# Side-chain replacements in a minibinder against a Chryseobacterium peptidase M41 domain-containing protein

The starting design is a helical minibinder of 78 residues, and its target is a peptidase M41 domain-containing protein from Chryseobacterium. At the outset, the binder has no reliably predicted position on the target. All structures and outcomes here are computed, and none has been measured.

Target sequence: MITFQDKVKIRRVFFHELGHYISAKLNQKYYTGFGSEYIKIYPCENKFDEFCGKTEPNIPADYDNSSIFWERIAEALISSIYGCIFQSYFSNSSTLDFCFEHFGVDDMLKHNGIIANHRLGHYKKFQLNQLYNRHYQEIFTSNILDELRTIDYLALLIPIENEFDSFFVNLIELDNDLKEFVENYCDFYQKFVDDVRKIIIEK

Starting binder sequence: MSDIDEKIKAILERMRKEEFYDADYFLYQLSELFDGDEDAVKEYLQKLKNEDERKELVKETGGEGILQVIDFAIKWVS

Folding the sequences together gives this model.
């Protein structure tokens, strides 16, 4: 059914989307509208790696874009780069930039769009990039994500009827697997959010 | 067999030179060498659990990054 080469490709995509999923789940602490509706893994149409993923966000009907969005710039920036943080760790990559350049191009376009739309400027963008690399090095050296290696990502795949080699991730079972991790990771993640926010509001 | 070991050494050498210690890339390259045969890839990686086999394979490349890539690949198929 699923070839070994496809298992390898799907694994990379799963952990990339898991990064987006976990950042969205942790961001919900500040605003209930954050979170994810689904995770989908499917064959790419025009990409080198052959599998693509999407973590579809929840958007609540009562979301006040004018006030809450402004205060949530940090969470939006982090959400855009957390896919590559997870992918890089679970691929044993020493560099975060390789993922940004090759697998997270769309994520970085979103990230840089947020920077431009909010006129944060080159100096803050440089400071943010340095902070992302420090955060990743802390993850890489501490192995704080290592317990997630036991997730049976293949068992979580739900085939989509009438779509070739396409899957939803079973979020009910995934959340069971993530329960203790999310509780233990929250303070570490929040420190990173606060550091990003400090850079954003700096004059 | 010997030919396969030489090809794997070449893959590891390139990864070392590029400082590209991506275990998914290594697993994909093994899959290509074994024509997509998952059991053959697993059997090869199980062989590398033996310390002497692993030392011989990485004899010239060495380095912690290469050893970590191999260890991760072994864990993934175990």
């Amino acid at each position: 059914m699923i070839t070994f080469q496809d298992k390898v490709k799907i694994r990379r995509v799963f952990f990339h989307e898991l990064g987006h999923y976990i950042s969205a789940k942790l961001n919900q602490k500040y605003y209930t509208g954050f979170g994810s509706e689904y995770i989908k893994i499917y064959p790419c149409e025009n990409k080198f790696d052959e599998f693509c993923g999407k973590t579809e966000p929840n958007i609540p009907a009562d979301y006040d874009n004018s006030s809450i969005f402004w205060e949530r710039i940090a969470e939006a920036l982090i959400s855009s780069i957390y896919g590559c943080i997870f992918q890089s760790y679970f691929s044993n990559s020493s560099t975060l930039d390789f993922c940004f350049e090759h697998f997270g191009v769309d994520d970085m376009l979103k990230h840089n769009g947020i920077i431009a739309n909010h006129r944060l400027g080159h100096y803050k963008k440089f400071q943010l990039n340095q902070l992302y690399n420090r955060h990743y090095q802390e993850i890489f050296t501490s192995n704080i994500l290592d317990e997630l290696r036991t997730i049976d990502y293949l068992a979580l795949l739900i085939p989509i009827e009438n779509e070739f080699d396409s899957f939803f991730v079973n979020l009910i079972e995934l959340d069971n697997d993530l329960k203790e991790f999310v509780e233990n990771y929250c303070d570490f993640y929040q420190k990173f959010v606060d550091d990003v926010r400090k850079i954003i509001i700096e004059k | 067999m010997s030919d396969i070991d030489e090809k794997i050494k070449a893959i590891l050498e390139r990864m070392r030179k590029e400082e590209f210690y991506d275990a998914d890339y290594f697993l994909y390259q093994l899959s290509e060498l074994f024509d997509g045969d998952e059991d053959a890839v697993k059997e090869y990686l199980q062989k590398l659990k033996n310390e002497d086999e692993r030392k011989e394979l990485v004899k010239e490349t060495g380095g912690e990054g290469i050893l970590q890539v191999i260890d991760f690949a072994i864990k993934w198929v175990s």

Every replacement is made in the binder. Each mutant is built on the best design so far, called the incumbent, and compared with it.

## Phe20Arg + Glu32Arg

Predicted binding places Phe20Arg + Glu32Arg about level with the incumbent. The binder trades an aromatic loop residue and an acid in helix 2 for arginines. Neither design docks convincingly, so the added positive charge has no identifiable partner.

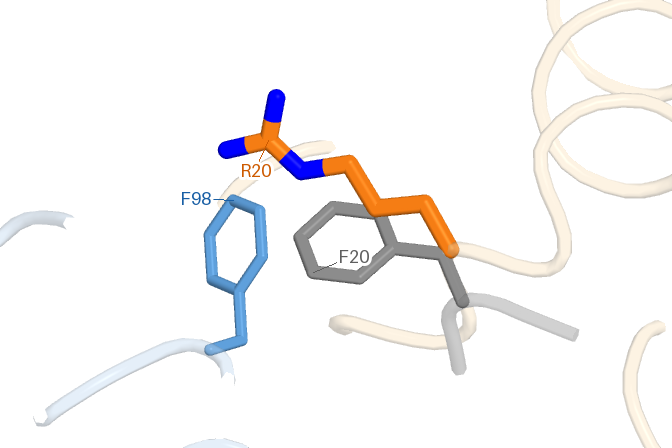
Phe20Arg and target Phe98, with the old side chain gray, the new one orange and target residues blue, as in all the close-ups. In every panel, a dashed line is a polar contact in that particular model; the text follows the consensus of the predictions, so the two can differ.

## Glu38Tyr + Val77Trp

For binding to the target, Glu38Tyr + Val77Trp is predicted to be detrimental. Large aromatics enter binder helices 3 and 5, but the placement stays uncertain, leaving no contacts to explain the loss.

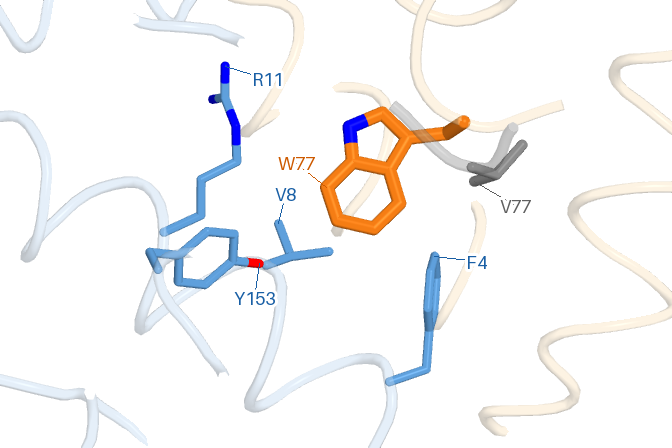
Val77Trp with target Phe4, Val8, Arg11 and Tyr153.

## Glu38Met

Glu38Met is flagged as a predicted affinity loss. A flexible, nonpolar chain takes the place of the acid in helix 3. Removing the charge may be the cost, though without a dependable pose this is only an inference.

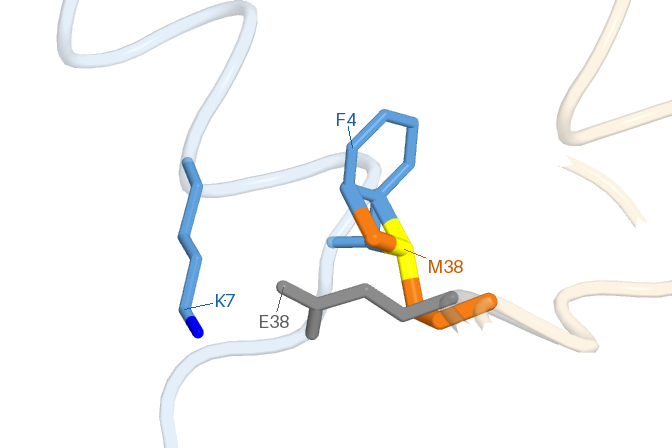
Glu38Met with target Phe4 and Lys7.

## Asp22Ile + Leu27Asp + Glu32Lys

Under Asp22Ile + Leu27Asp + Glu32Lys, modelled binding is worse. The binder's loop loses an acid, while helix 2 gains a charge at one position and reverses it at another. The complex remains undefined, and the three effects cannot be separated.

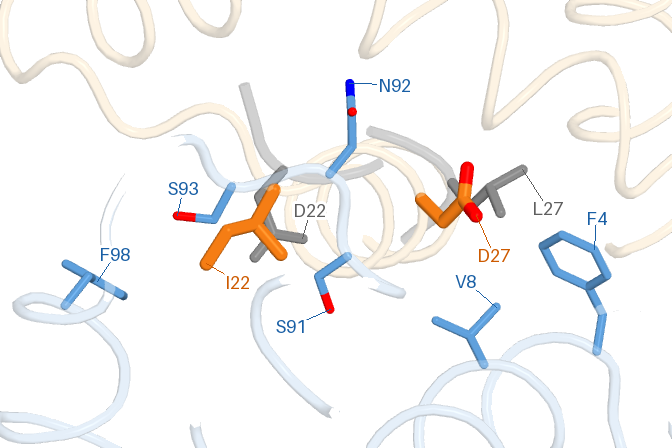
Asp22Ile and Leu27Asp with target Phe4, Val8, Ser91, Asn92, Ser93 and Phe98.

## Glu19Ala + Tyr28Phe

Here Glu19Ala + Tyr28Phe keeps predicted binding roughly steady. It removes a loop charge and a hydroxyl on helix 2, retaining the ring at binder position 28. No clear binding mode emerges.

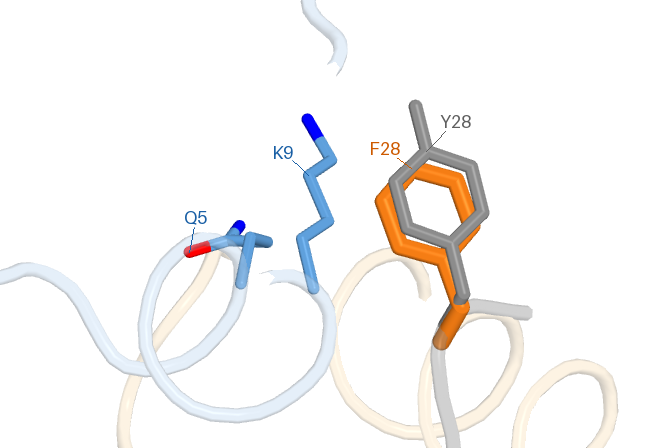
Tyr28Phe with target Gln5 and Lys9.

## Tyr28Leu + Ser31Leu

Carrying Tyr28Leu + Ser31Leu, the binder is expected to bind more weakly than the incumbent. The leucines lie about a turn apart on helix 2, shrinking one side chain and enlarging the other. This hydrophobic patch finds no settled place on the target.

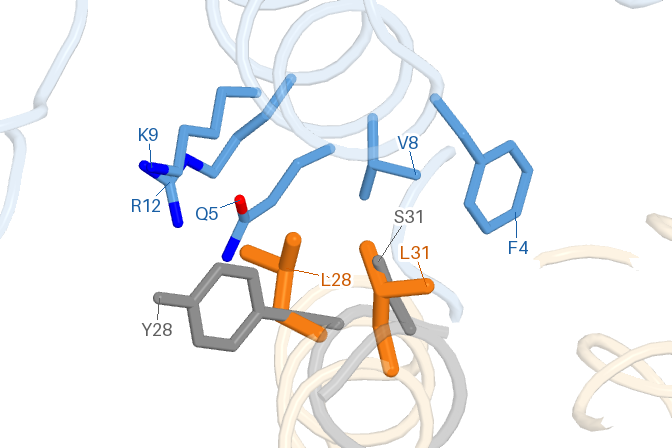
Tyr28Leu and Ser31Leu with target Phe4, Gln5, Val8, Lys9 and Arg12.

## Asp24Glu + Tyr28Leu + Ser31Ala

The prediction puts Asp24Glu + Tyr28Leu + Ser31Ala far above the incumbent. A well-defined pose appears, with binder helix 2 against the target's N-terminal helix. Binder Glu24 forms a salt bridge with target Arg12, hydrogen-bonds to target Ser91, and packs against both and target Val8. Binder Leu28 rests on target Gln5, Val8 and Lys9, and binder Ala31 fits against target Phe4 and Gln5.

Glutamate reaches one methylene farther than aspartate, which plausibly helps it meet its polar partners, and alanine's small size may let the helices approach closely. Leu28 was also in the previous mutant, so it does not guarantee this fit. The gain belongs to the combination, which becomes the incumbent.

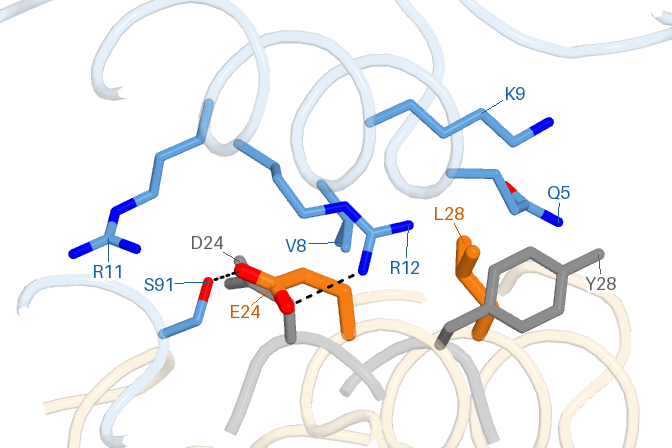
Asp24Glu and Tyr28Leu with target Gln5, Val8, Lys9, Arg11, Arg12 and Ser91.

## Phe20Tyr + Asp71Glu

In the model, Phe20Tyr + Asp71Glu is about neutral for binding. The ring at binder position 20 still lies against target Phe98 and now also meets target His102. In helix 5, binder Asp71 only grazed target Asn92, and Glu71 makes no lasting contact. These small shifts leave the incumbent in place.

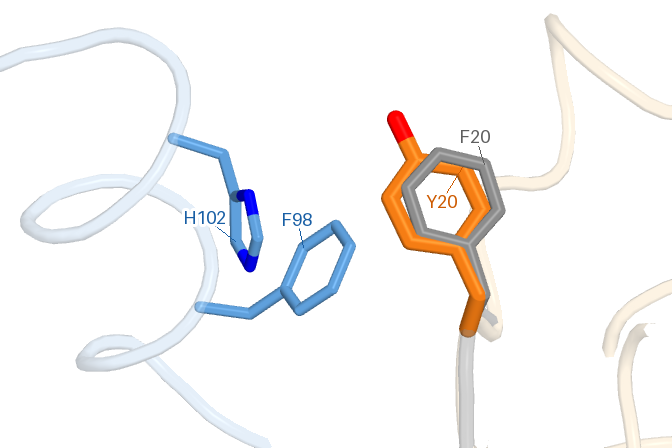
Phe20Tyr with target Phe98 and His102.

## Trp76Gln

Trp76Gln is flagged for a large predicted loss of affinity. In binder helix 5, the tryptophan covers target Phe4, Lys7, Val8 and Arg11, whereas glutamine reaches only Arg11. Binder Val77 picks up target Phe4, but binder Asp22 loses touch with target Phe98. In this design, the broad ring appears to supply packing that a slim polar chain cannot.

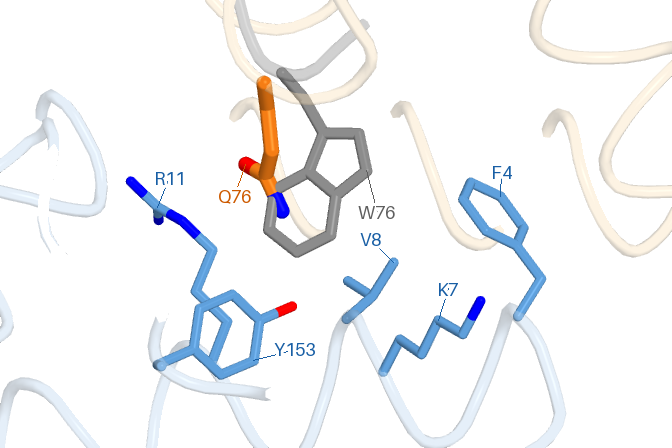
Trp76Gln with target Phe4, Lys7, Val8, Arg11 and Tyr153.

## Ala31Val + Gln68Glu + Phe72Tyr

With Ala31Val + Gln68Glu + Phe72Tyr, computed binding is far worse, and the pose becomes unreliable. In the incumbent, binder Ala31 sits against target Phe4 and Gln5. In helix 5, binder Gln68 has a backbone hydrogen bond with target Asn92, and binder Phe72 lies on target Ser91 and Asn92. Valine's branch may crowd the helix contact, but the new charge or hydroxyl could also be responsible.

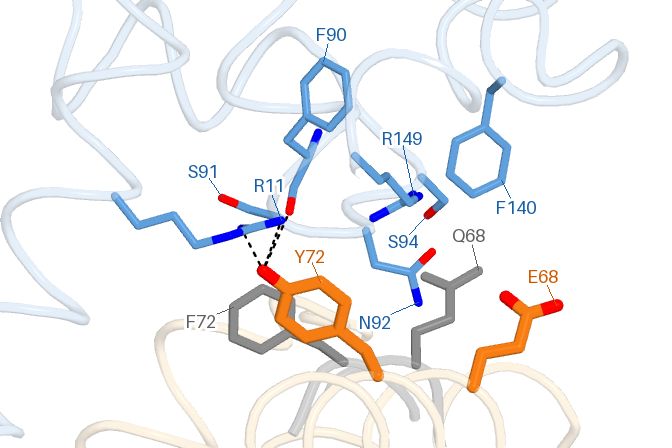
Phe72Tyr and Gln68Glu with target Arg11, Phe90, Ser91, Asn92, Ser94, Phe140 and Arg149.

## Asp22Phe + Glu38Asp + Trp76Gln

Here Asp22Phe + Glu38Asp + Trp76Gln sharply lowers predicted binding, leaving no trustworthy placement. The incumbent's Asp22 pairs with target Arg12 and touches target Phe98, while its Glu38 pairs with target Lys7 and packs against target Phe4. Phenylalanine cannot form the first salt bridge, and aspartate may be too short for the second. However, Trp76Gln alone was already very costly, so the other replacements cannot be judged individually.

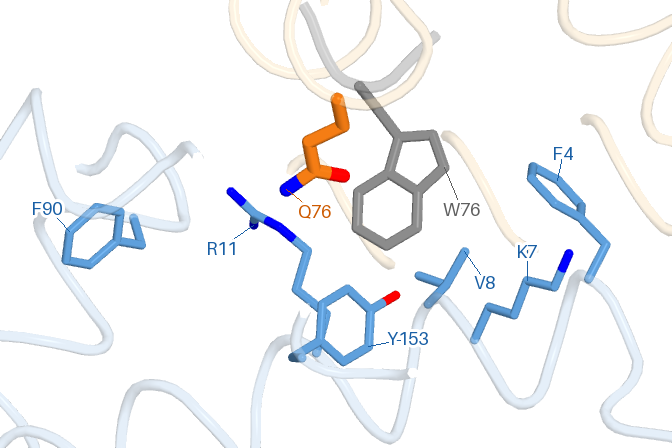
Trp76Gln in the mutant laid onto the incumbent's pose, with target Phe4, Lys7, Val8, Arg11, Phe90 and Tyr153.

## Phe20Tyr + Ala23Leu

Carrying Phe20Tyr + Ala23Leu, the binder forms a modelled interaction stronger than the incumbent's. Binder Tyr20 keeps the contact with target Phe98. In helix 2, binder Ala23 only brushed target Ser91, whereas Leu23 packs against it and shares a backbone-to-backbone hydrogen bond with it.

Other contacts shift too. Binder Tyr21 gains a backbone hydrogen bond with target Asn92, binder Glu24 adds a salt bridge to target Arg11, and binder Glu38 packs against target Lys7. Meanwhile, the binder's Asp22, Phe72 and Trp76 lose their packing on target Phe98, Ser91 and Lys7, respectively.

Leucine's bulk may seat the binder more snugly beside Ser91. Phe20Tyr did little in its earlier pairing, which points toward Leu23 without isolating it. Both are carried forward.

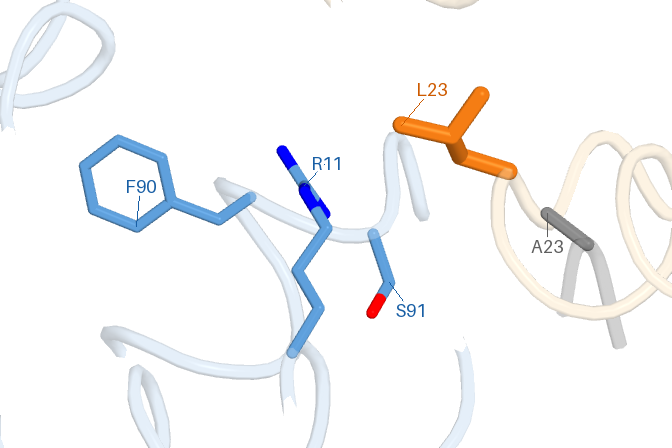
Ala23Leu with target Arg11, Phe90 and Ser91.

## Trp76Gln with Tyr20 and Leu23 present

This time the prediction ranks Trp76Gln above the incumbent. The binder gives up the tryptophan's packing on target Phe4, Val8 and Tyr153, while glutamine stays against target Arg11 and now hydrogen-bonds to it. An amide oxygen is a natural acceptor for arginine.

The same replacement made no such bond earlier and was strongly disfavored. The two backgrounds differ only at binder positions 20 and 23, so those changes presumably position Gln76 to make the bond. A replacement's value can depend on the rest of the interface. This mutant becomes the incumbent.

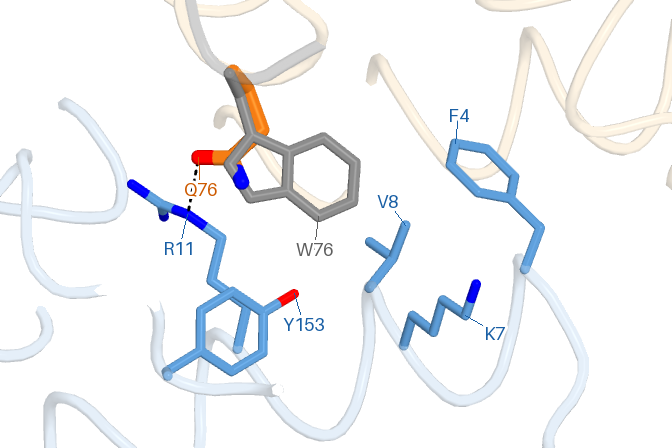
Trp76Gln with target Phe4, Lys7, Val8, Arg11 and Tyr153.

## Glu18Ala

For predicted binding, Glu18Ala is essentially neutral. This position in binder helix 1 has no persistent target contact with either side chain, which is consistent with the result. The incumbent keeps Glu18.

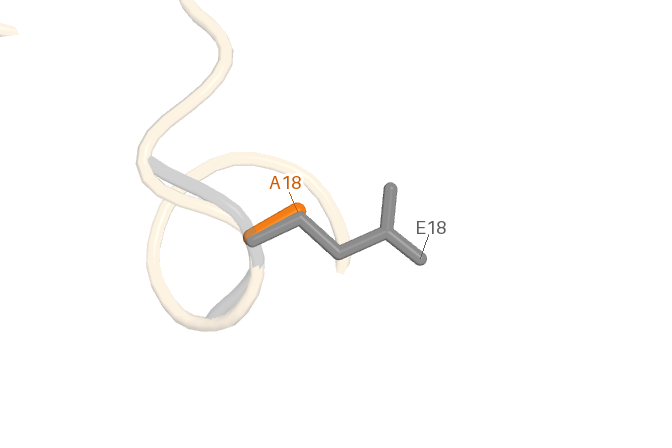
Glu18Ala, with no target residue close enough to be drawn.

## Tyr21Gln + Leu28Trp

Tyr21Gln + Leu28Trp is flagged for a steep drop in predicted affinity, and the binder loses its defined position. The incumbent's Tyr21 has a backbone hydrogen bond with target Asn92, and its Leu28 nestles among target Gln5, Val8 and Lys9. Tryptophan may be too large for that space. Neither tyrosine nor phenylalanine there accompanied a clear pose earlier, though losing the ring at position 21 could also contribute.

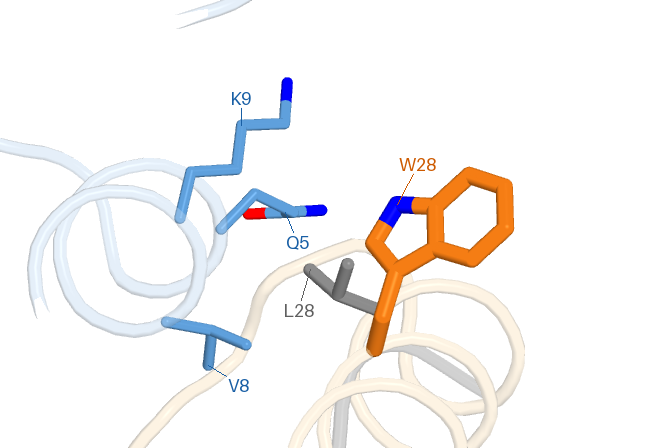
Leu28Trp with target Gln5, Val8 and Lys9.

## Leu23Ile

Under Leu23Ile, modelled binding is largely unaffected. Binder Ile23 preserves the packing and backbone hydrogen bond with target Ser91 and also touches target Asn92. Either shape of aliphatic side chain seems to fit, and Leu23 stays.

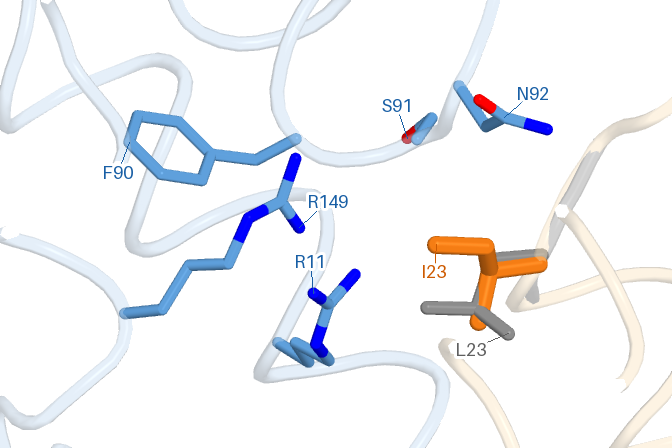
Leu23Ile with target Arg11, Phe90, Ser91, Asn92 and Arg149.

## Tyr20Val + Tyr21Lys + Tyr25Lys

Here Tyr20Val + Tyr21Lys + Tyr25Lys greatly lowers expected binding. Binder Val20 still meets target Phe98 and adds target Ser93. Binder Lys21 retains the backbone bond with target Asn92, and binder Lys25 skims target Arg12, as the tyrosine did.

These contacts do not explain the loss. The lysines may be repelled by the target's basic patch, or the missing rings may have supported the binder's loop. The mutant is not kept.

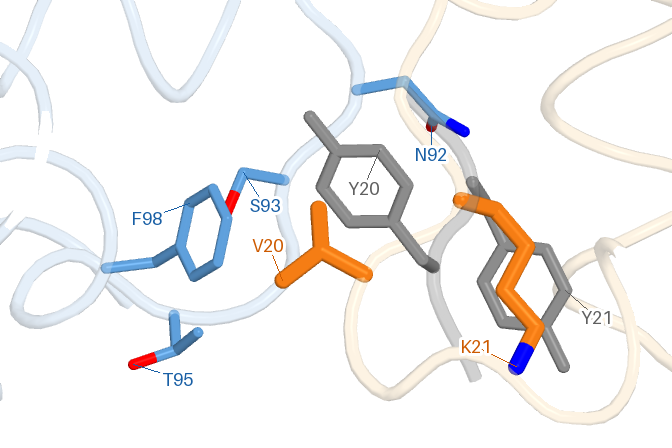
Tyr20Val and Tyr21Lys with target Asn92, Ser93, Thr95 and Phe98.

## The final design

The best design carries Phe20Tyr + Ala23Leu + Asp24Glu + Tyr28Leu + Ser31Ala + Trp76Gln. It is predicted to bind far better than the starting design, with a confidently modelled interface.

Final binder sequence: MSDIDEKIKAILERMRKEEYYDLEYFLLQLAELFDGDEDAVKEYLQKLKNEDERKELVKETGGEGILQVIDFAIKQVS

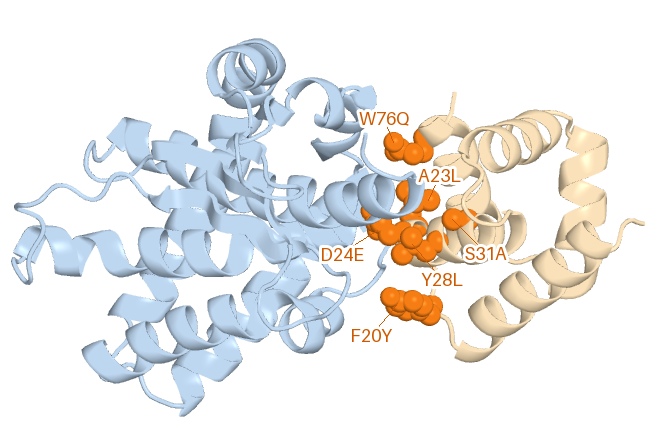
The whole final complex, with the target pale blue, the binder pale orange and side chains that differ from the start as orange spheres.

## What this target wants from a binder

The predictions favor a close, nonpolar fit along the target's N-terminal helix. The binder's Leu27 and Leu28 cover target Val8, while its Ala31 and Val41 meet target Phe4. A medium aliphatic side chain suits binder position 28, and a very small one suits position 31.

They also favor acids facing that helix's positive charges: binder Glu24 with target Arg11 and Arg12, binder Asp22 with target Arg12, and binder Glu38 with target Lys7.

Beside target Ser91 and Asn92, the preferred arrangement has leucine or isoleucine at binder position 23, backbone hydrogen bonds from positions 21 and 23, and Phe72 against target Asn92 and Arg149. An aromatic at binder position 20 lies on target Phe98. At binder position 76, glutamine is favored with Tyr20 and Leu23 present, and tryptophan without them.

The predictions argue against losing the acid at binder position 38. More tentatively, since these changes came in combinations, they disfavor extra bulk at positions 28 and 31, removing the acid at position 22, and exchanging the tyrosines at positions 20, 21 and 25 for small or basic residues.